Client: The target is a phosphocarrier protein from Gammaproteobacteria, with this sequence: MNRHSCTLLISNKRGLHARASASLASLAACFPCDIGLGPSPEQLCNAKNILEVMMLAASPGTELHLCAEGEQAAEAVSALQQLVNDRFNEDQDSPTKP

The starting antibody Fv, with its heavy (HC) and light (LC) chains each numbered sequentially, is: VH: QVQLQESGPGLVAPSQSLSITCTVSGFLLNSYRMNWVRQPPGKGLEWLGMISEDGSTLYNSALKSRLSISKDNSKSQVFLKMNSLHTDDTARYYCARRVLISRLYWGQGTTVTVSS VL: DIVLTQSPASLSASVGETVTITCRASGNIDDELAWYQQKQGKSPQLLVYYADELMDGVPSRFSGSGSGTQYSLKINSLQPDDFGSYYCQHYYTDILTFGGGTKLEIK

Backbone model:
């Protein structure tokens, strides 16, 4: 059984807006484990649900708890932490390509 | 700000039916598994059943014949119904949200007394 | 359904003592066991999950252990705030069974 957690610092300029939230939820959905995200261990949302992630309304500077339980939990935490540390690839000026 | 609030009848006579409503806010009900648990005065916790995201249900096998759990996603409400009440059904009734395999987030509970 | 047998049902202890509460499962639950603390008049609070993992903010004097069908919660150097009821609970299946509880009283 795998169980892993970390603290994420939201540092991209726009925070958890629609595109960032969709990126996070889509990446979380790649993993078979349950994944929770929220302001405290008692206040976790389903990280695989775009609307739930958007409802956190996390601005830049917000710290969030990320918890994963189940198969590939360590990999899920590492991947999601990297996405957040890379600021959702927004600060690289890599626009959506058709 | 996740909130779960149970409301029920307070006092009910034996042989009647119990209906309790759990009203939630701060989350989308269709994204979570919702559970009911009760606790008789001075006694332990007893899991009653759950309703999944898609509306499927699972019940405590000892109570299954008397229990019904349903929900209305548009009203953000989960419902517990129990038929054929006994005085032994006197308890505090809780609803709880499940996010991770290991985690329940509890409401405050509502007390129901079954007495003539 | 997996049955959890919790013992003792009640326990009297003094501040500063160490106590151990046990939970036996009727079948293997593969460490998918939680411990809850419940103070009078309040909802249960999760202390330990996966048999030995403490929730954030739980004092280190609490420890969980065990595997397979045998599990325990140990509380070192009891404090006044530790008195209350304790429940084990498994989540190995979607049926969430609780142990019968242990009432820990000051004496």
């Amino acid at each position: 059984m795998n169980r892993h957690s970390c603290t994420l610092l939201i540092s991209n300029k726009r925070g958890l807006h629609a595109r960032a939230s969709a990126s996070l939820a889509s990446l979380a959905a790649c993993f078979p484990c349950d994944i929770g995200l929220g302001p405290s261990p008692e206040q976790l949302c389903n990280a695989k649900n775009i609307l739930e992630v958007m409802m956190l309304a996390a601005s830049p500077g917000t710290e969030l708890h990320l918890c994963a339980e189940g198969e590939q939990a360590a990999e899920a935490v590492s991947a999601l932490q990297q996405l957040v540390n890379d600021r959702f690839n927004e600060d690289q000026d890599s626009p959506t390509k058709p | 700000q996740v909130q779960l609030q149970e409301s029920g009848p307070g006092l009910v006579a034996p042989s009647q039916s119990l209906s309790i409503t759990c009203t939630v806010s701060g989350f989308l009900l269709n994204s979570y598994r919702m559970n009911w648990v009760r606790q008789p005065p001075g006694k332990g916790l007893e899991w009653l059943g759950m309703i999944s995201e898609d509306g499927s249900t699972l019940y405590n096998s000892a109570l299954k014949s008397r229990l019904s759990i349903s929900k209305d996603n548009s009203k953000s409400q989960v419902f517990l119904k129990m038929n054929s009440l006994h005085t032994d059904d006197t308890a505090r009734y809780y609803c709880a949200r499940r996010v991770l395999i290991s985690r329940l987030y509890w409401g405050q509970g509502t007390t129901v007394t079954v007495s003539s | 359904d997996i049955v959890l047998t919790q013992s003792p049902a009640s326990l009297s202890a003094s501040v500063g003592e160490t106590v151990t509460i046990t939970c036996r499962a009727s079948g293997n639950i593969d460490d998918e066991l939680a411990w809850y603390q419940q103070k009078q008049g309040k909802s249960p609070q999760l202390l330990v999950y996966y048999a030995d993992e403490l929730m954030d903010g739980v004092p280190s004097r609490f420890s969980g252990s065990g595997s397979g069908t045998q599990y325990s919660l140990k509380i070192n150097s009891l404090q006044p705030d530790d008195f209350g009821s304790y429940y084990c609970q498994h989540y190995y299946t979607d049926i969430l069974t609780f142990g019968g509880g242990t009432k820990l009283e000051i004496k």

Consultant: All structures and outcomes here are computed predictions, untested by experiment.

Client: What happens with HC S31E, HC R97Y and LC D30T together?

Consultant: They are expected to hurt badly. HC Ser31 hydrogen-bonds to target Asn49, HC Arg97 bonds to the backbone of target Leu44, and LC Asp30 only grazes the target. The mutant cannot be placed reliably, and no single mutation can be blamed.

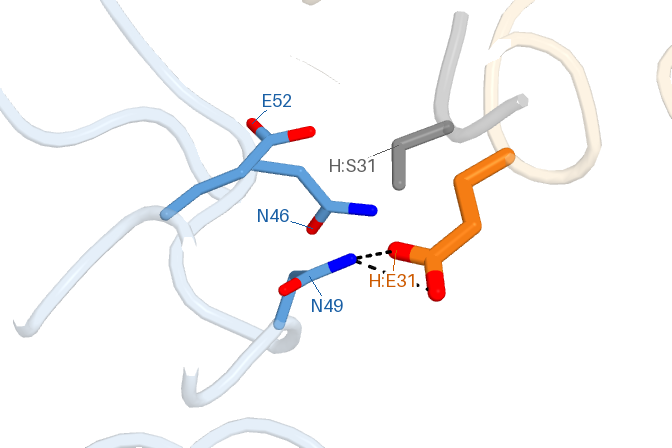
HC S31E near target Asn46, Asn49 and Glu52, with the old side chain gray, the new one orange and target residues blue. In every panel, a dashed line is a polar contact in that particular model; some don't hold up in repeat predictions, and the text doesn't count them.

Client: What about HC Y32H, in CDR-H1?

Consultant: It is expected to enhance affinity and becomes the baseline. Histidine keeps tyrosine's hydrogen bond and packing with Glu52, on a target helix, but gives up target Cys45 and Asn46. HC Val99 also loses target Leu44. The smaller ring may fit better, though lost contacts hardly explain a gain.

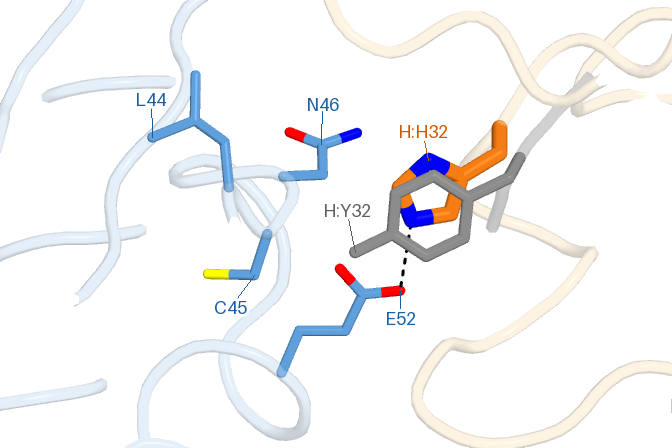
HC Y32H with target Cys45, Asn46 and Glu52.

Client: And HC L100Y, in CDR-H3?

Consultant: That design is far inferior by the score. Leucine nestles among target Asp34, Ile35, Leu44, Cys67 and Glu69, mostly strand residues. With tyrosine, no dependable binding mode emerges, perhaps because the ring is too bulky.

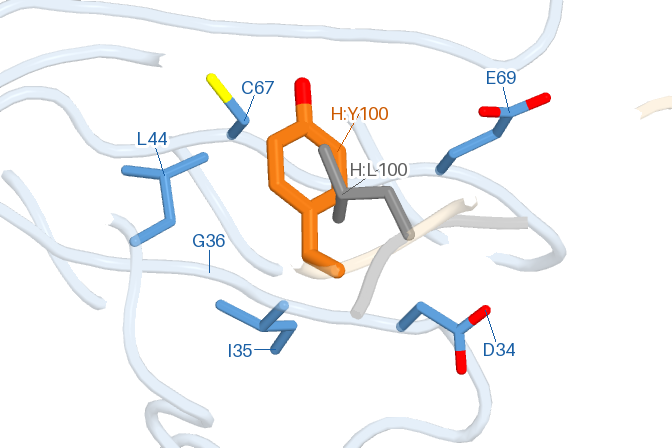
HC L100Y with target Asp34, Ile35, Leu44, Cys67 and Glu69.

Client: How does LC D30G, in CDR-L1, fare?

Consultant: Predicted affinity is essentially unchanged, so the baseline stays. Neither residue touches the target consistently, although HC Val99 regains target Leu44.

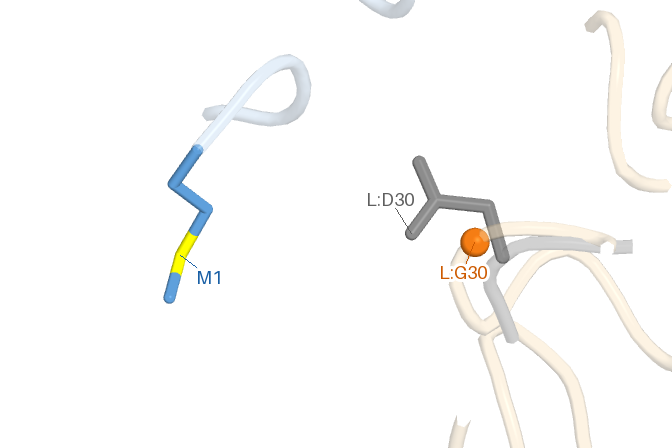
LC D30G near target Met1.

Client: What does LC Y50H do in CDR-L2?

Consultant: It is expected to reduce affinity. Tyrosine lies against target Arg3 and Glu69. Histidine hydrogen-bonds to Arg3 and touches target Met1 but loses Glu69, suggesting that the longer ring's reach matters.

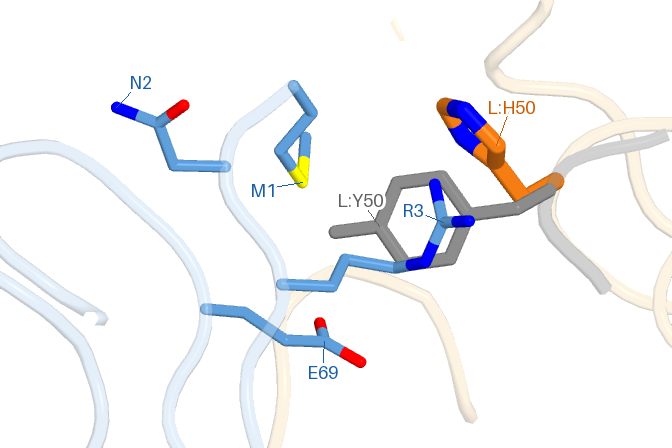
LC Y50H with target Met1, Arg3 and Glu69.

Client: And HC I101E, in CDR-H3?

Consultant: A large drop in affinity is expected. Isoleucine rests against target Glu69, and its backbone hydrogen-bonds to both that residue and target Asp34. Glutamate keeps only the Glu69 bond and puts a negative charge near Asp34, which probably repels it.

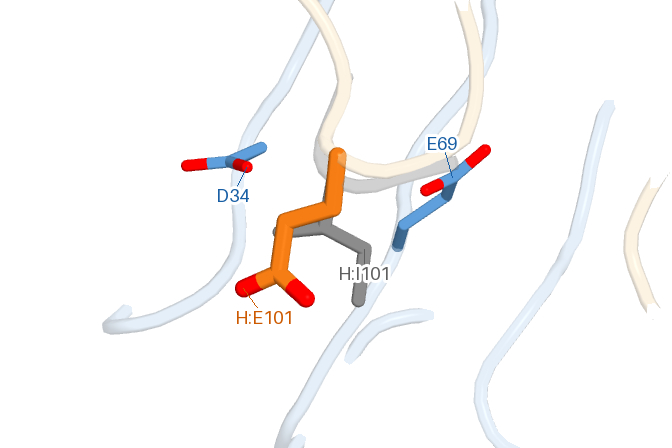
HC I101E with target Asp34 and Glu69.

Client: What about its neighbor, with HC S102H?

Consultant: This is expected to hurt severely. Serine hydrogen-bonds to target Glu69 through both backbone and hydroxyl. Histidine leaves the complex uncertain, and its ring probably cannot reproduce that close fit.

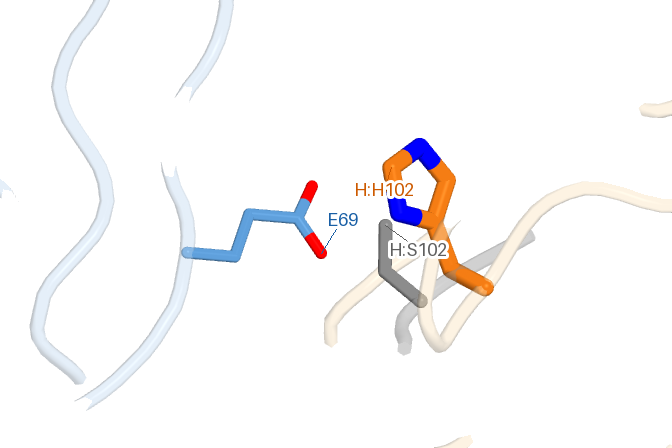
HC S102H with target Glu69.

Client: Suppose we combine HC S31M, S102L and Y105F.

Consultant: By the score, that is much inferior, with no trustworthy placement. Each mutation removes a hydrogen-bonding hydroxyl: HC Ser31 bonds to target Asn49, HC Ser102 to target Glu69, and HC Tyr105 to the backbone of target Pro41. Any of those losses could contribute.

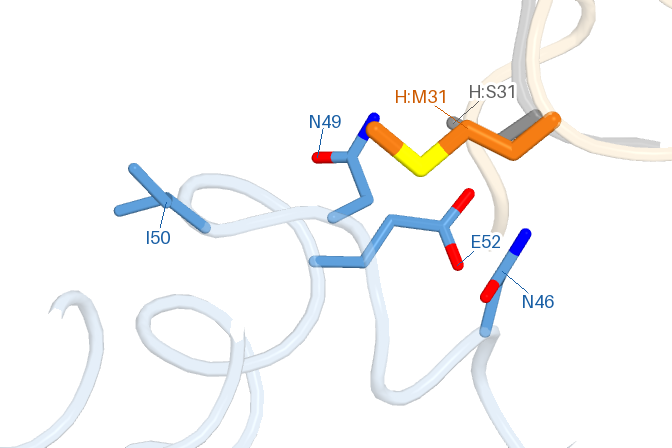
HC S31M, overlaid on the earlier design's pose, with target Asn46 and Asn49.

Client: How about HC L28S, in CDR-H1?

Consultant: It is expected to reduce affinity sharply. Leucine covers Leu51 and Glu52 on the target helix, and its backbone bonds to Glu52. The serine design finds no settled position, plausibly because a small polar group cannot cover that surface.

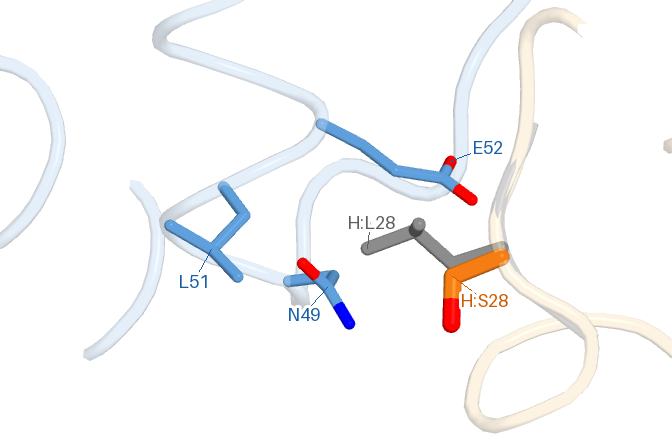
HC L28S, overlaid on the earlier design's pose, with target Leu51 and Glu52.

Client: And HC L28F with HC N30D and LC Y91F?

Consultant: These are expected to help, and all three enter the baseline. HC Phe28 keeps leucine's contacts and adds target Met55. HC residue 30 still only brushes target Asn49, and LC residue 91, in CDR-L3, still has no lasting contact. HC Ile101 trades packing against target Glu69 for target Met1, which LC Tyr50 also reaches. Broader hydrophobic coverage is a plausible reason, but the credit cannot be divided.

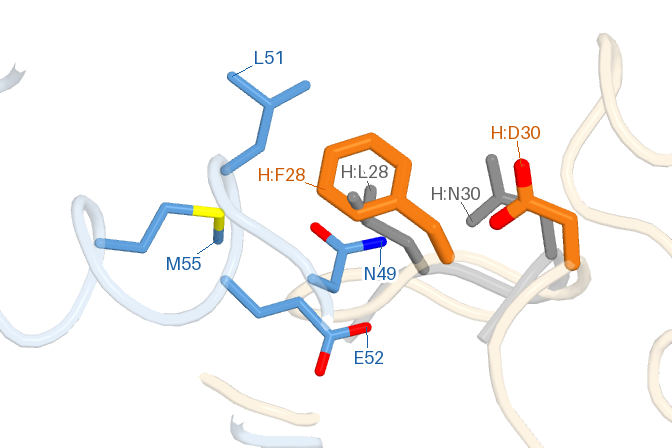
HC L28F and N30D with target Asn49, Leu51, Glu52 and Met55.

Client: What does HC L100Y do on this baseline?

Consultant: Again it is expected to hurt greatly. Leucine occupies the same niche around target Ile35, Leu44 and Cys67, while tyrosine yields no convincing complex. That supports the idea of limited room.

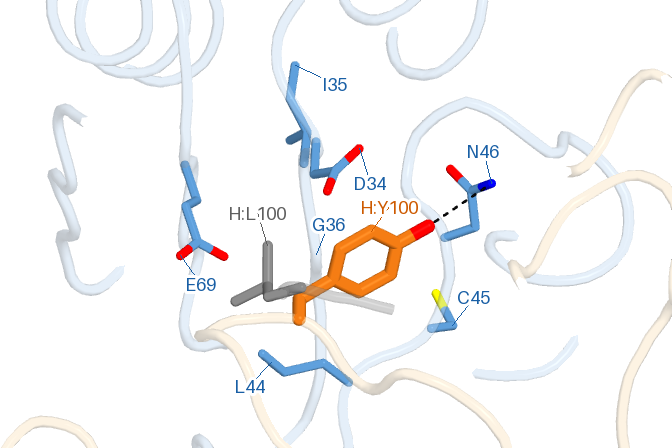
HC L100Y with target Asp34, Ile35, Leu44 and Glu69.

Client: What about HC L100I, LC Y50V and LC D56S?

Consultant: The combination is far inferior by the score. HC Ile100 touches the same residues as leucine. LC Val50 keeps target Arg3 but loses target Met1 and tyrosine's packing and hydrogen bond with target Glu69. LC residue 56 swaps target Pro41 for a backbone hydrogen bond with target Glu42. LC Phe91 picks up Met1, while HC Arg103 loses its salt bridge to Glu69. A looser hold on Glu69 may be responsible, but no mutation is isolated.

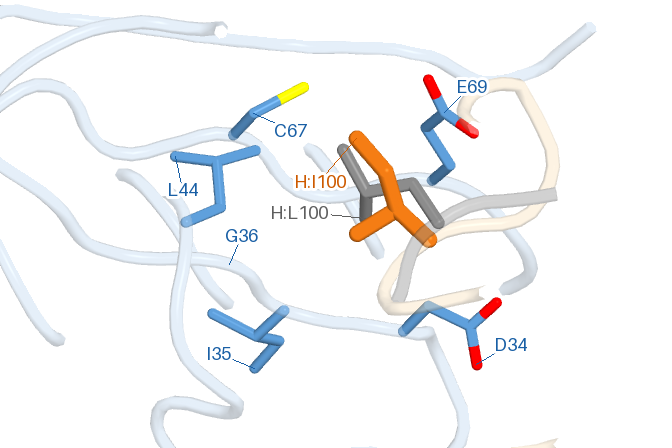
HC L100I with target Asp34, Ile35, Leu44, Cys67 and Glu69.

Client: And HC G26Y, F28Q and L100N?

Consultant: Expected affinity falls steeply, and the docking becomes unreliable. HC Gly26 only skims target Met55, but HC Phe28 and Leu100 fill two largely hydrophobic sites. Polar amides probably suit those poorly, though the new tyrosine could also interfere.

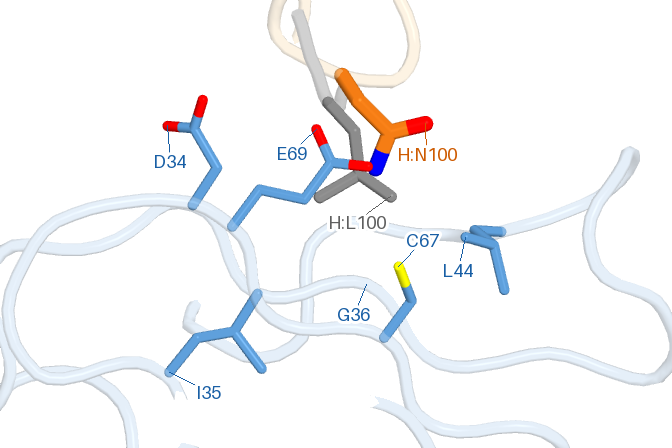
HC L100N with target Asp34, Ile35, Leu44, Cys67 and Glu69.

Client: How does HC I101V compare?

Consultant: It is about level by the score and is not kept. Valine retains the target Met1 contact and the backbone bond to target Glu69, so isoleucine's extra carbon seems dispensable. LC Glu32 gains a hydrogen bond to the Met1 backbone.

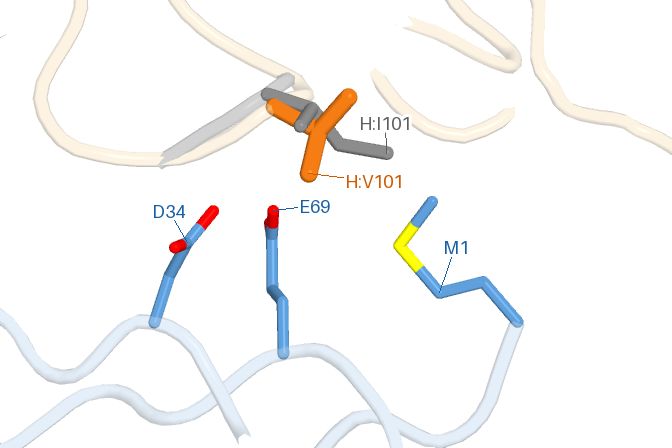
HC I101V with target Met1, Asp34 and Glu69.

Client: What about HC H32R, HC R33K and LC M55K?

Consultant: They are expected to reduce affinity substantially. HC Arg32 forms a salt bridge with target Glu52, HC Lys33 preserves the one with target Asp34, and LC Lys55 keeps target Glu42 but loses target Pro41. However, HC Phe28 loses its backbone bond to Glu52, and HC Ser31 leaves target Asn46 and Asn49 for Glu52. Disturbing CDR-H1 may outweigh the new charge pairing, though the cause is unresolved.

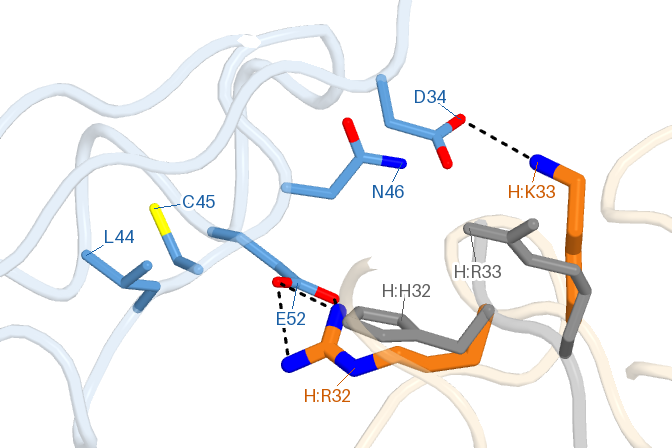
HC H32R and R33K with target Asp34, Asn46 and Glu52.

Client: And HC D30G, in CDR-H1?

Consultant: It is expected to hurt considerably. A faint contact with target Asn49 disappears, as does the salt bridge from HC Arg103 to target Glu69. The local change explains little, but glycine may make the loop too flexible.

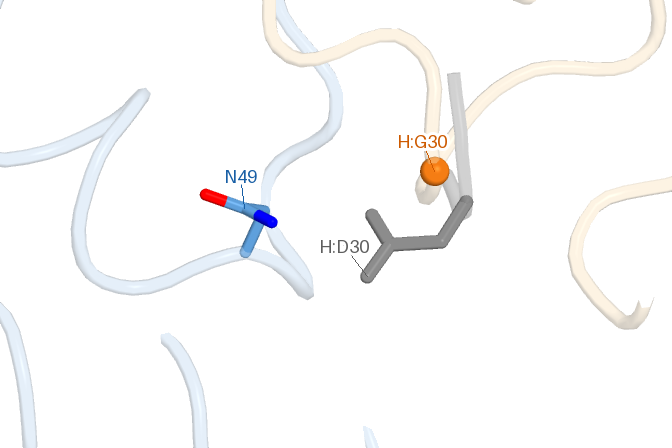
HC D30G near target Asn49.

Client: What if HC H32Y restores the tyrosine?

Consultant: That is inferior by the score. Tyrosine keeps the hydrogen bond to target Glu52 and regains target Cys45 and Asn46, including a bond to the Asn46 backbone. Histidine is thus favored in both backgrounds, despite touching less.

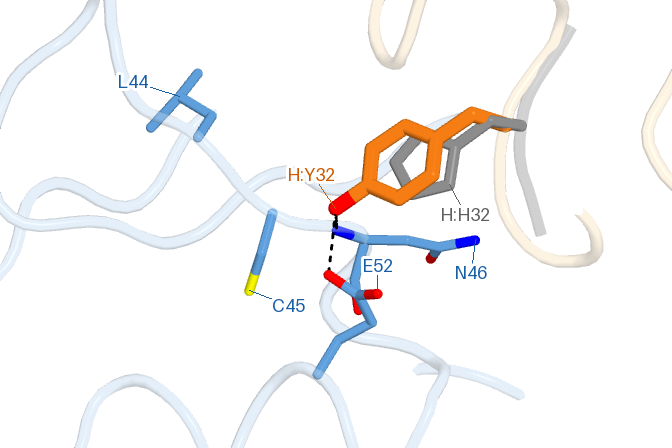
HC H32Y with target Cys45, Asn46 and Glu52.

Client: And HC I101Q?

Consultant: It is expected to enhance affinity and is kept. Glutamine preserves the backbone bond to target Glu69 and lies against that residue instead of target Met1, which LC Tyr50 also releases. A neutral amide probably suits this acidic patch by offering polarity without glutamate's repulsion.

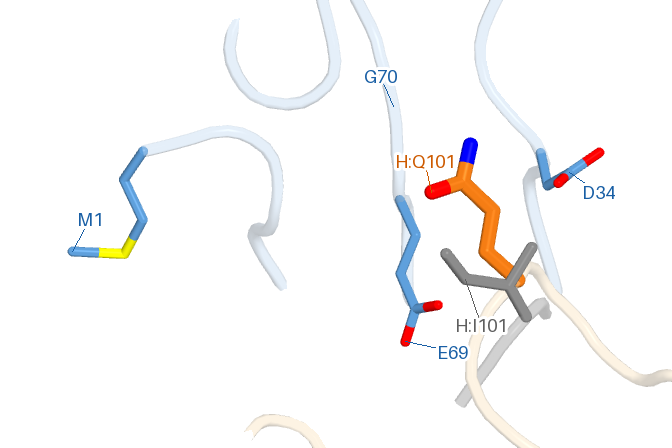
HC I101Q with target Met1, Asp34 and Glu69.

Client: Which design is best overall?

Consultant: This one, carrying HC L28F, N30D, Y32H and I101Q plus LC Y91F. It is far superior to the start by the score, and its interface is confidently predicted.

Its sequence is: VH: QVQLQESGPGLVAPSQSLSITCTVSGFFLDSHRMNWVRQPPGKGLEWLGMISEDGSTLYNSALKSRLSISKDNSKSQVFLKMNSLHTDDTARYYCARRVLQSRLYWGQGTTVTVSS VL: DIVLTQSPASLSASVGETVTITCRASGNIDDELAWYQQKQGKSPQLLVYYADELMDGVPSRFSGSGSGTQYSLKINSLQPDDFGSYYCQHFYTDILTFGGGTKLEIK

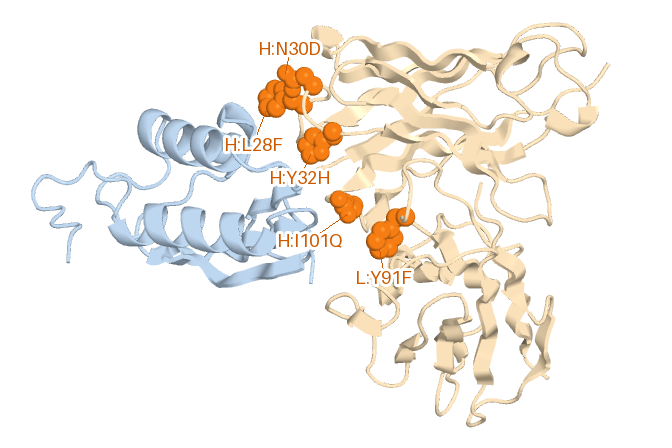
The whole final complex, with the target pale blue, the binder pale orange and the mutated side chains as orange spheres.

Client: So what does this target want from a binder?

Consultant: In CDR-H1, the predictions favor a large hydrophobic residue at HC 28 over target Leu51 and Met55, with HC His32 bonding to target Glu52. HC Ser31 holds target Asn46 and Asn49, and HC Arg33 pairs with target Asp34.

In CDR-H3, they favor leucine at HC 100, among target Ile35, Leu44 and Cys67. Around target Glu69, they favor neutral Gln101, small Ser102 and positive Arg103 on HC, plus the long ring of LC Tyr50. LC Glu53 adds a salt bridge to target Arg3.

They disfavor serine at HC 28, glycine at HC 30, tyrosine at HC 100, negative charge at HC 101, bulk at HC 102 and shorter side chains at LC 50. Extra contacts or salt bridges alone do not ensure better predicted affinity.